Scientist: The target is small nuclear ribonucleoprotein Sm D2 from Lotharella: MDDNNSKFGSGPFILLKKSLTASAKIYVLTNDHHKFTGYLRSFDKHCNLIIENVTEIWHEKKKNNKKIITKEKYSPIIFLRGDTIIIVSKFHAN

The starting nanobody, numbered sequentially, is: QVQLQESGGGLVQPGGSLRLSCAASGSTSSIDINGWYRQAPGKQRELVAAINKDGDTIYADSVKGRFTISRDNAKNTVYLQMNSLKPEDTAVYYCTATVLSINKRYWGQGTQVTVSS

Computed backbone of the complex, before any changes:
Amino acid sequence: MDDNNSKFGSGPFILLKKSLTASAKIYVLTNDHHKFTGYLRSFDKHCNLIIENVTEIWHEKKKNNKKIITKEKYSPIIFLRGDTIIIVSKFHAN
Amino acid sequence: QVQLQESGGGLVQPGGSLRLSCAASGSTSSIDINGWYRQAPGKQRELVAAINKDGDTIYADSVKGRFTISRDNAKNTVYLQMNSLKPEDTAVYYCTATVLSINKRYWGQGTQVTVSS
Repeated sequence: MDDNNSKFGSGPFILLKKSLTASAKIYVLTNDHHKFTGYLRSFDKHCNLIIENVTEIWHEKKKNNKKIITKEKYSPIIFLRGDTIIIVSKFHAN
Repeated sequence: QVQLQESGGGLVQPGGSLRLSCAASGSTSSIDINGWYRQAPGKQRELVAAINKDGDTIYADSVKGRFTISRDNAKNTVYLQMNSLKPEDTAVYYCTATVLSINKRYWGQGTQVTVSS
């Protein structure tokens, strides 16, 4: 908590601590533009995350250059390195 | 495809140490994440520690500084070194292995750890 307060800009460790305590669903965007949603189970001072029941969504451009395909993958558990994370927020279902 | 067997549990006094082992067999080269979970009577199973292929580790707040997860790839064995044990660490400890390519998580049968005077 206090040893991790400087690394990720606005609100990351407070949000992570609250989400962990509440067993809440979070949203994570990584630098390869993949989006992860799932339940936070642990984090550390480097913002490495363990998330469970994870849905991963990303977009691929086909070789015919105009079509974008949305891909989706479920994983029971994901270890996300903190250095790959751009954004962490509360999950807001649409 | 992956079988896991825990060992090293037992009865220990507060302040003592135990080392749990989790031997993996089968398609072990495909394992992406190893973990330790624990479940105390009447409580939900909780993550204790995890380690990925690159050797990055993460711990539950309740065990940070006291427990260490490690892996010996030559032996296909994951360890949990538990120091400064407290009565609240009493639980059945389960090791896990996750193979992301087939979206499957494997569990061991569990080993009892009891911390009591």

Colleague: All structures and binding effects here are computed estimates, untested by experiment.

Scientist: What does p.Asp56Glu + p.Thr57Leu + p.Leu100Lys do in the binder's CDR2 and CDR3?

Colleague: It is predicted to be very harmful. Originally, Asp56 forms a salt bridge with target Arg81, Thr57 grazes the surface, and Leu100 rests against target Ile78. The variant has no reliable placement, so the cause is unclear.

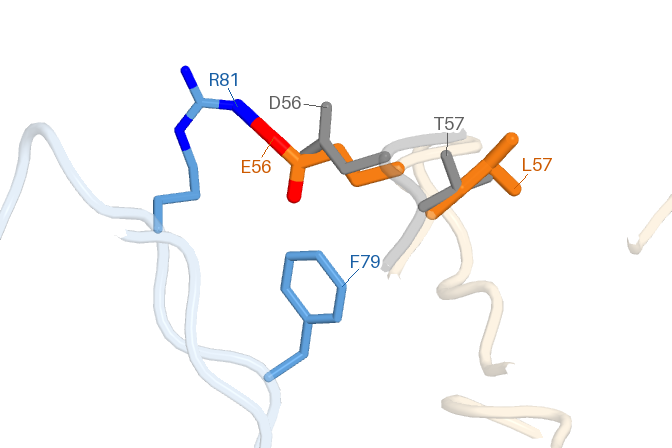
Binder p.Asp56Glu + p.Thr57Leu near target Phe79 and Arg81, with old side chains gray, new ones orange and target residues blue. The close-ups each come from a single predicted structure, whose polar contacts are dashed; only those that persist from model to model count as bonds in the text.

Scientist: And p.Ala50Gln + p.Asn52Ile + p.Ile58His, all in CDR2?

Colleague: That comes out far behind in the prediction, with no convincing docking. Ala50 and Ile58 originally cover target Ile50, and Asn52 meets target Phe79. Polar replacements at 50 and 58 may suit this hydrophobic patch poorly.

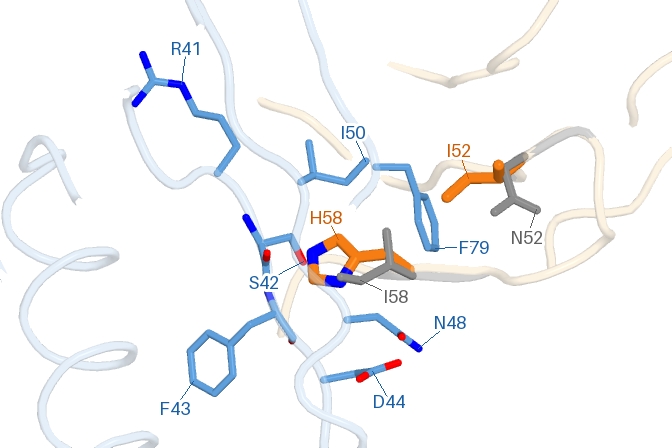
Binder p.Asn52Ile + p.Ile58His overlaid on the earlier pose, near target Ile50 and Phe79.

Scientist: What about p.Asn52Pro alone?

Colleague: A much weaker binder is expected. Asn52 lies against target Phe79, whereas the proline variant cannot be placed confidently. Proline restricts the backbone and might distort CDR2.

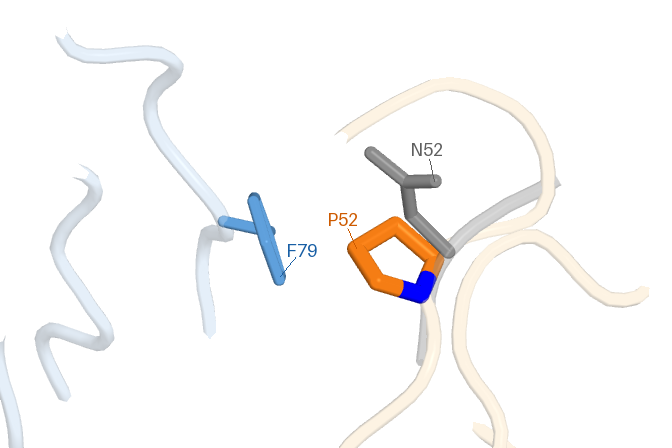
Binder p.Asn52Pro overlaid on the earlier pose, beside target Phe79.

Scientist: How does p.Asn103Ser in CDR3 fare?

Colleague: The modelled interaction gets stronger, making this the current lead. Like asparagine, serine touches target Tyr74 and hydrogen-bonds to its backbone. Binder Leu100 gains a backbone hydrogen bond to target Lys73, perhaps because the smaller serine lets the loop settle closer.

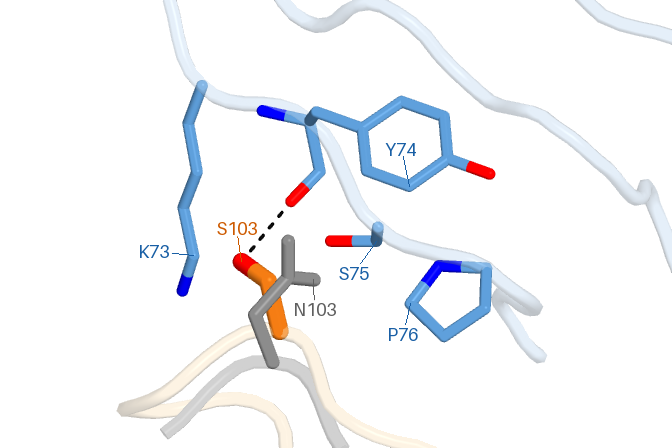
Binder p.Asn103Ser beside target Lys73 and Tyr74.

Scientist: From there, p.Thr57Ala + p.Ser103Arg?

Colleague: The pair is predicted to be very harmful. Position 57 remains peripheral. Arg103 lies against target Lys73 and Tyr74, but the hydrogen bonds from binder positions 100 and 103 disappear, suggesting that arginine's bulk disturbs the loop.

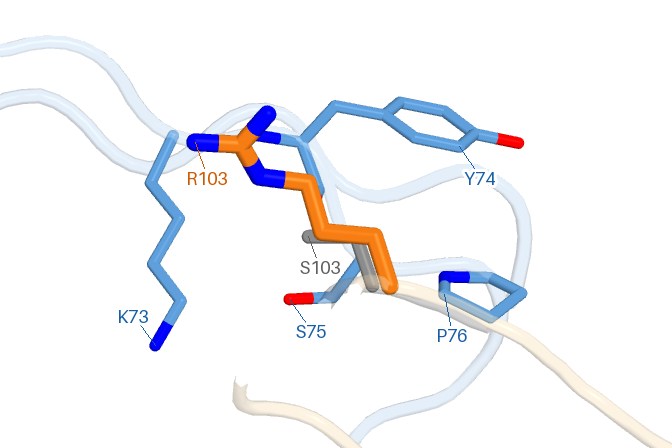
Binder p.Ser103Arg beside target Lys73 and Tyr74.

Scientist: What happens with p.Ile58Gly + p.Ser103Asn?

Colleague: The modelled interaction gets much weaker, and no dependable arrangement emerges. This undoes the serine change and removes a side chain spanning target Phe43, Ile50, Phe79 and their neighbours.

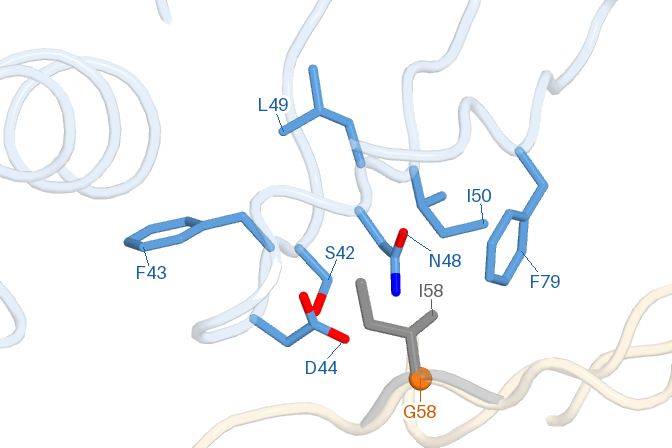
Binder p.Ile58Gly overlaid on the earlier pose, near target Phe43, Ile50 and Phe79.

Scientist: And p.Thr28Val + p.Asp56Ser + p.Ser103Asn?

Colleague: It comes out behind in the prediction. Position 28, in CDR1, makes no lasting contact either way. Ser56 hydrogen-bonds to target Arg81, while binder Asp54 takes over the salt bridge. Asn103 keeps the hydrogen bond to target Tyr74 but loses the packing. That reversal plausibly contributes, given the earlier preference for serine.

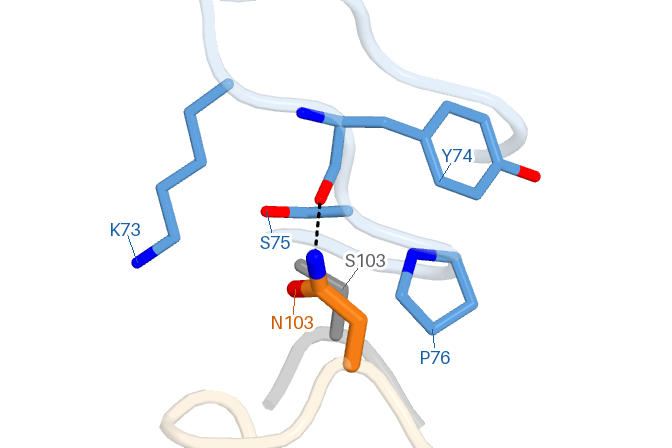
Binder p.Ser103Asn beside target Lys73 and Tyr74.

Scientist: What does p.Ile58Gly do by itself?

Colleague: It is predicted to be very harmful, leaving the binder's placement uncertain. Glycine cannot replace isoleucine's broad contact around target Ile50 and Phe79, which the current lead apparently needs.

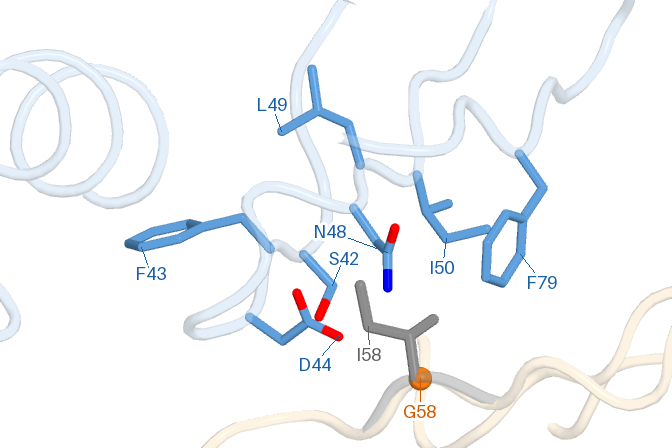
Binder p.Ile58Gly overlaid on the earlier pose, facing target Ile50 and Phe79.

Scientist: How about p.Ile58Gly + p.Arg105Met?

Colleague: This comes out ahead in the prediction and becomes the current lead. Gly58 only skims the target. In CDR3, Met105 gives up arginine's salt bridge to target Glu52, keeps contact with target Pro76 and adds Ile77. Binder Leu47 and Ala50 shift from target Ile50 to Ile77 and Phe79 respectively, while binder Leu100 leaves target Ile78. Since glycine alone fares badly, methionine appears to compensate, probably through hydrophobic packing. Its effect alongside Ile58 is unknown.

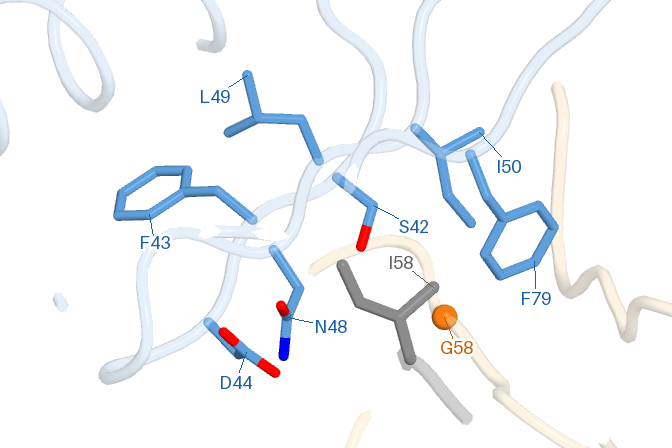
Binder p.Ile58Gly near target Ser42, Ile50 and Phe79.

Scientist: What follows from p.Ser103Asp?

Colleague: A much weaker binder is expected. The pose changes, and aspartate loses serine's hold on target Tyr74 without finding another stable contact. Its carboxylate may be poorly suited to this stretch of backbone, since it cannot donate a hydrogen bond as serine and asparagine can.

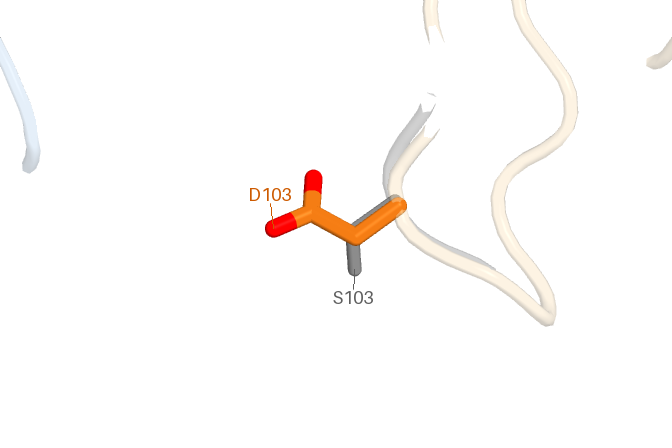
Binder p.Ser103Asp with the old binder overlaid on the new pose and no target residue close enough to draw.

Scientist: And p.Ile33Leu + p.Thr57Ile + p.Gly58Asp?

Colleague: The modelled interaction gets far weaker, with no trustworthy docking. In the current lead, CDR1's Ile33 covers target Ile77, Ile78 and Phe79, while Thr57 and Gly58 make only glancing contact. Altered branching or a charge beside this hydrophobic patch could be responsible.

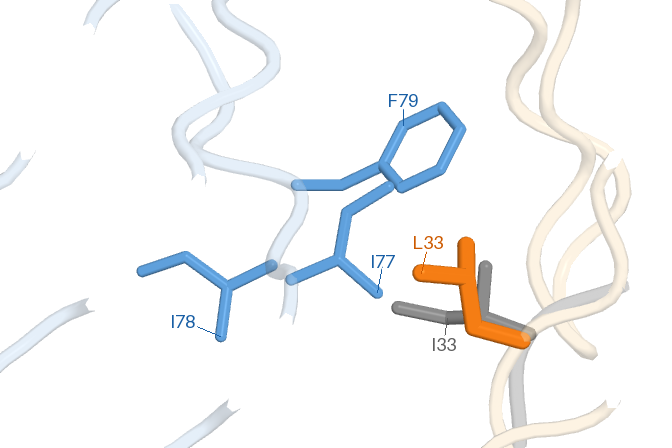
Binder p.Ile33Leu overlaid on the earlier pose, near target Ile77, Ile78 and Phe79.

Scientist: What about p.Asn52Ile on its own?

Colleague: It is predicted to be harmful. Isoleucine still touches target Phe79, but binder Ile33 and Ala50 no longer do, and binder Leu47 trades target Arg41 for Ile50. The branched side chain may crowd its neighbours away from the ring.

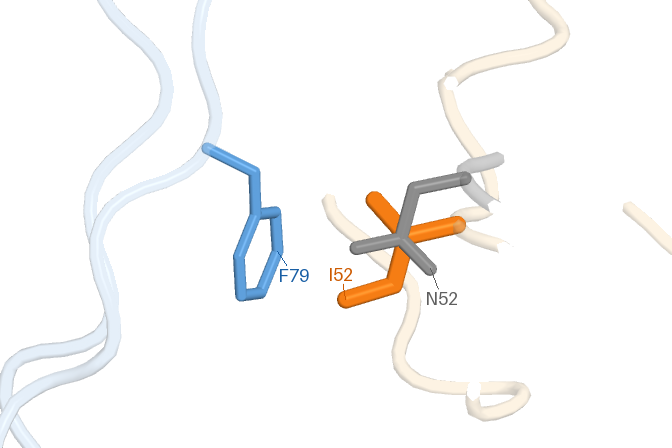
Binder p.Asn52Ile beside target Phe79.

Scientist: How does p.Lys53Arg + p.Asp56Ser + p.Leu100Asn compare?

Colleague: It is expected to be a stronger binder and becomes the current lead. Position 53 has no stable contact before or after. Ser56 stays against target Phe79 but loses the salt bridge to Arg81. Asn100 merely brushes the surface, without the backbone hydrogen bond to target Lys73. Meanwhile, binder framework Asp61 gains a salt bridge to target Lys17. These contacts don't clearly explain the gain, and no single change can take credit.

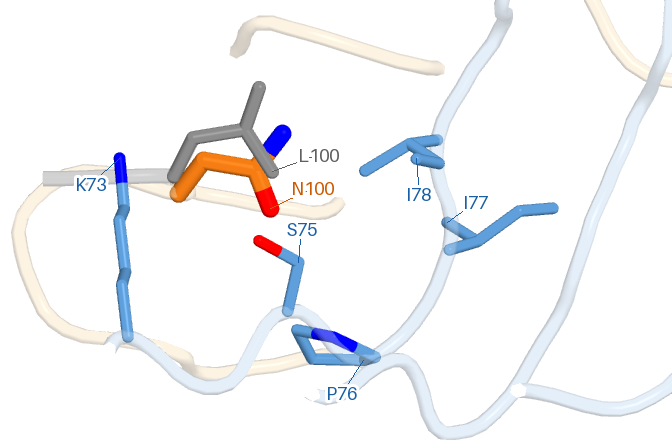
Binder p.Leu100Asn near target Lys73, Ile77 and Ile78.

Scientist: What does p.Tyr59Lys do in CDR2?

Colleague: It is predicted to be harmless, about level with the current lead, which stays. The hydrogen bond to target Ser42 survives, presumably because it uses the binder's backbone. Binder Ser56 and Lys64 lose their contacts with target Phe79 and Phe43 respectively, at no evident cost.

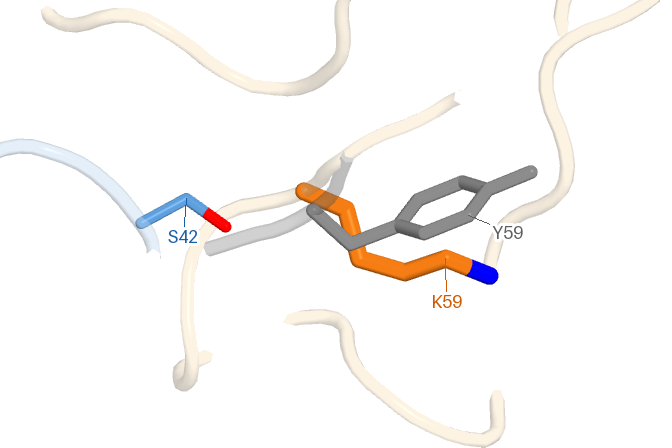
Binder p.Tyr59Lys beside target Ser42.

Scientist: And p.Gly58Trp + p.Tyr59Thr + p.Thr98Trp?

Colleague: That falls far behind in the prediction and cannot be docked reliably. CDR3's Thr98 already sits against target Pro76 and Ile77, and Gly58 lies near the surface, so two tryptophans may simply not fit.

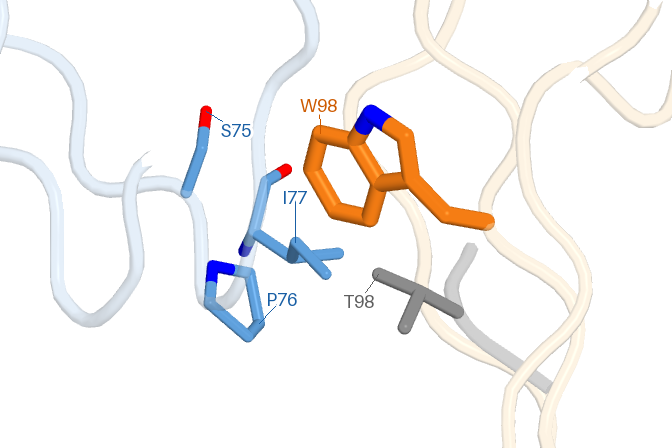
Binder p.Thr98Trp near target Pro76 and Ile77.

Scientist: What about p.Ser30Gly + p.Tyr59Lys?

Colleague: The modelled interaction is essentially unchanged, so neither change is kept. Position 30 in CDR1 has no persistent contact either way. Lys59 retains the backbone bond to target Ser42, with the same losses elsewhere as before, while binder Asn100 gains a hydrogen bond to the backbone of target Ile77.

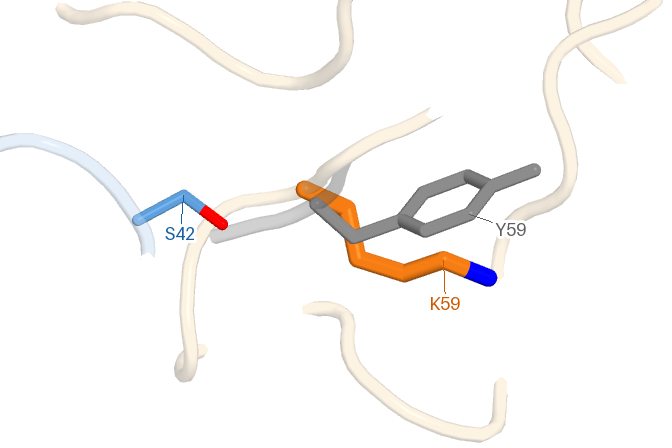
Binder p.Tyr59Lys next to target Ser42.

Scientist: How does p.Ile33Met + p.Asn52Gly + p.Tyr59Leu fare?

Colleague: It is predicted to be very harmful, with no clear binding arrangement. Ile33 and Asn52 both meet target Phe79, and flexible methionine and tiny glycine may loosen that fit. A contribution from Leu59 cannot be excluded.

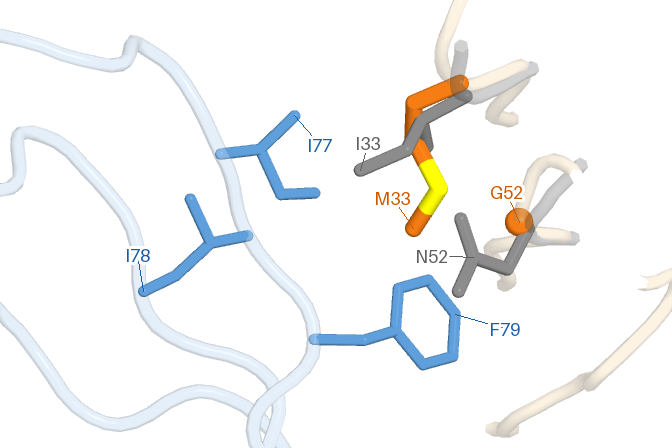
Binder p.Ile33Met + p.Asn52Gly overlaid on the earlier pose, near target Ile77, Ile78 and Phe79.

Scientist: Which design is best overall?

Colleague: The one carrying p.Lys53Arg + p.Asp56Ser + p.Ile58Gly + p.Leu100Asn + p.Asn103Ser + p.Arg105Met. It comes out far ahead of the start in the prediction, with moderate confidence in its interface. Its sequence is: QVQLQESGGGLVQPGGSLRLSCAASGSTSSIDINGWYRQAPGKQRELVAAINRDGSTGYADSVKGRFTISRDNAKNTVYLQMNSLKPEDTAVYYCTATVNSISKMYWGQGTQVTVSS

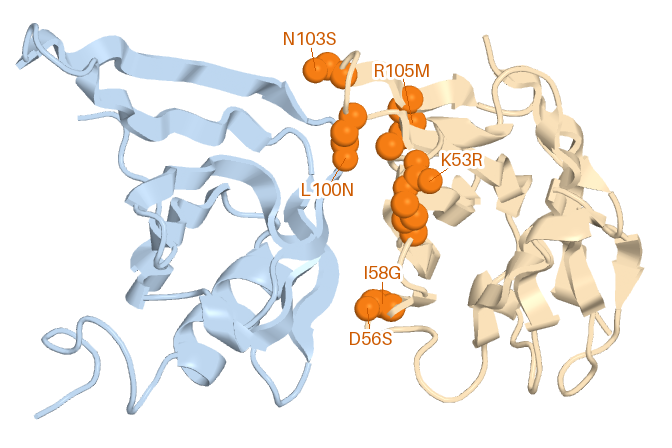
The final complex, with the target pale blue, the binder pale orange and side chains that differ from the start as orange spheres.

Scientist: So what does this target want from a binder?

Colleague: The predictions favor closely fitted, largely hydrophobic coverage of target Pro76 through Phe79. Binder Ile33, Leu47, Thr98 and Met105 gather around target Ile77, while compact Ala50, Asn52 and Ser56 meet target Phe79. At binder position 103 they favor small, neutral serine, hydrogen-bonded to the backbone of target Tyr74. Other polar links join binder Tyr37 to target Glu52, binder Asp61 to target Lys17, and the binder backbone at 59, where tyrosine or lysine serves, to target Ser42.

They disfavor aspartate and possibly arginine at 103, proline or isoleucine at 52, and the combinations that replace Ile33 or put tryptophans at 58 and 98. The original salt bridges from positions 56 and 105 appear dispensable, but glycine at 58 is favored only together with Met105.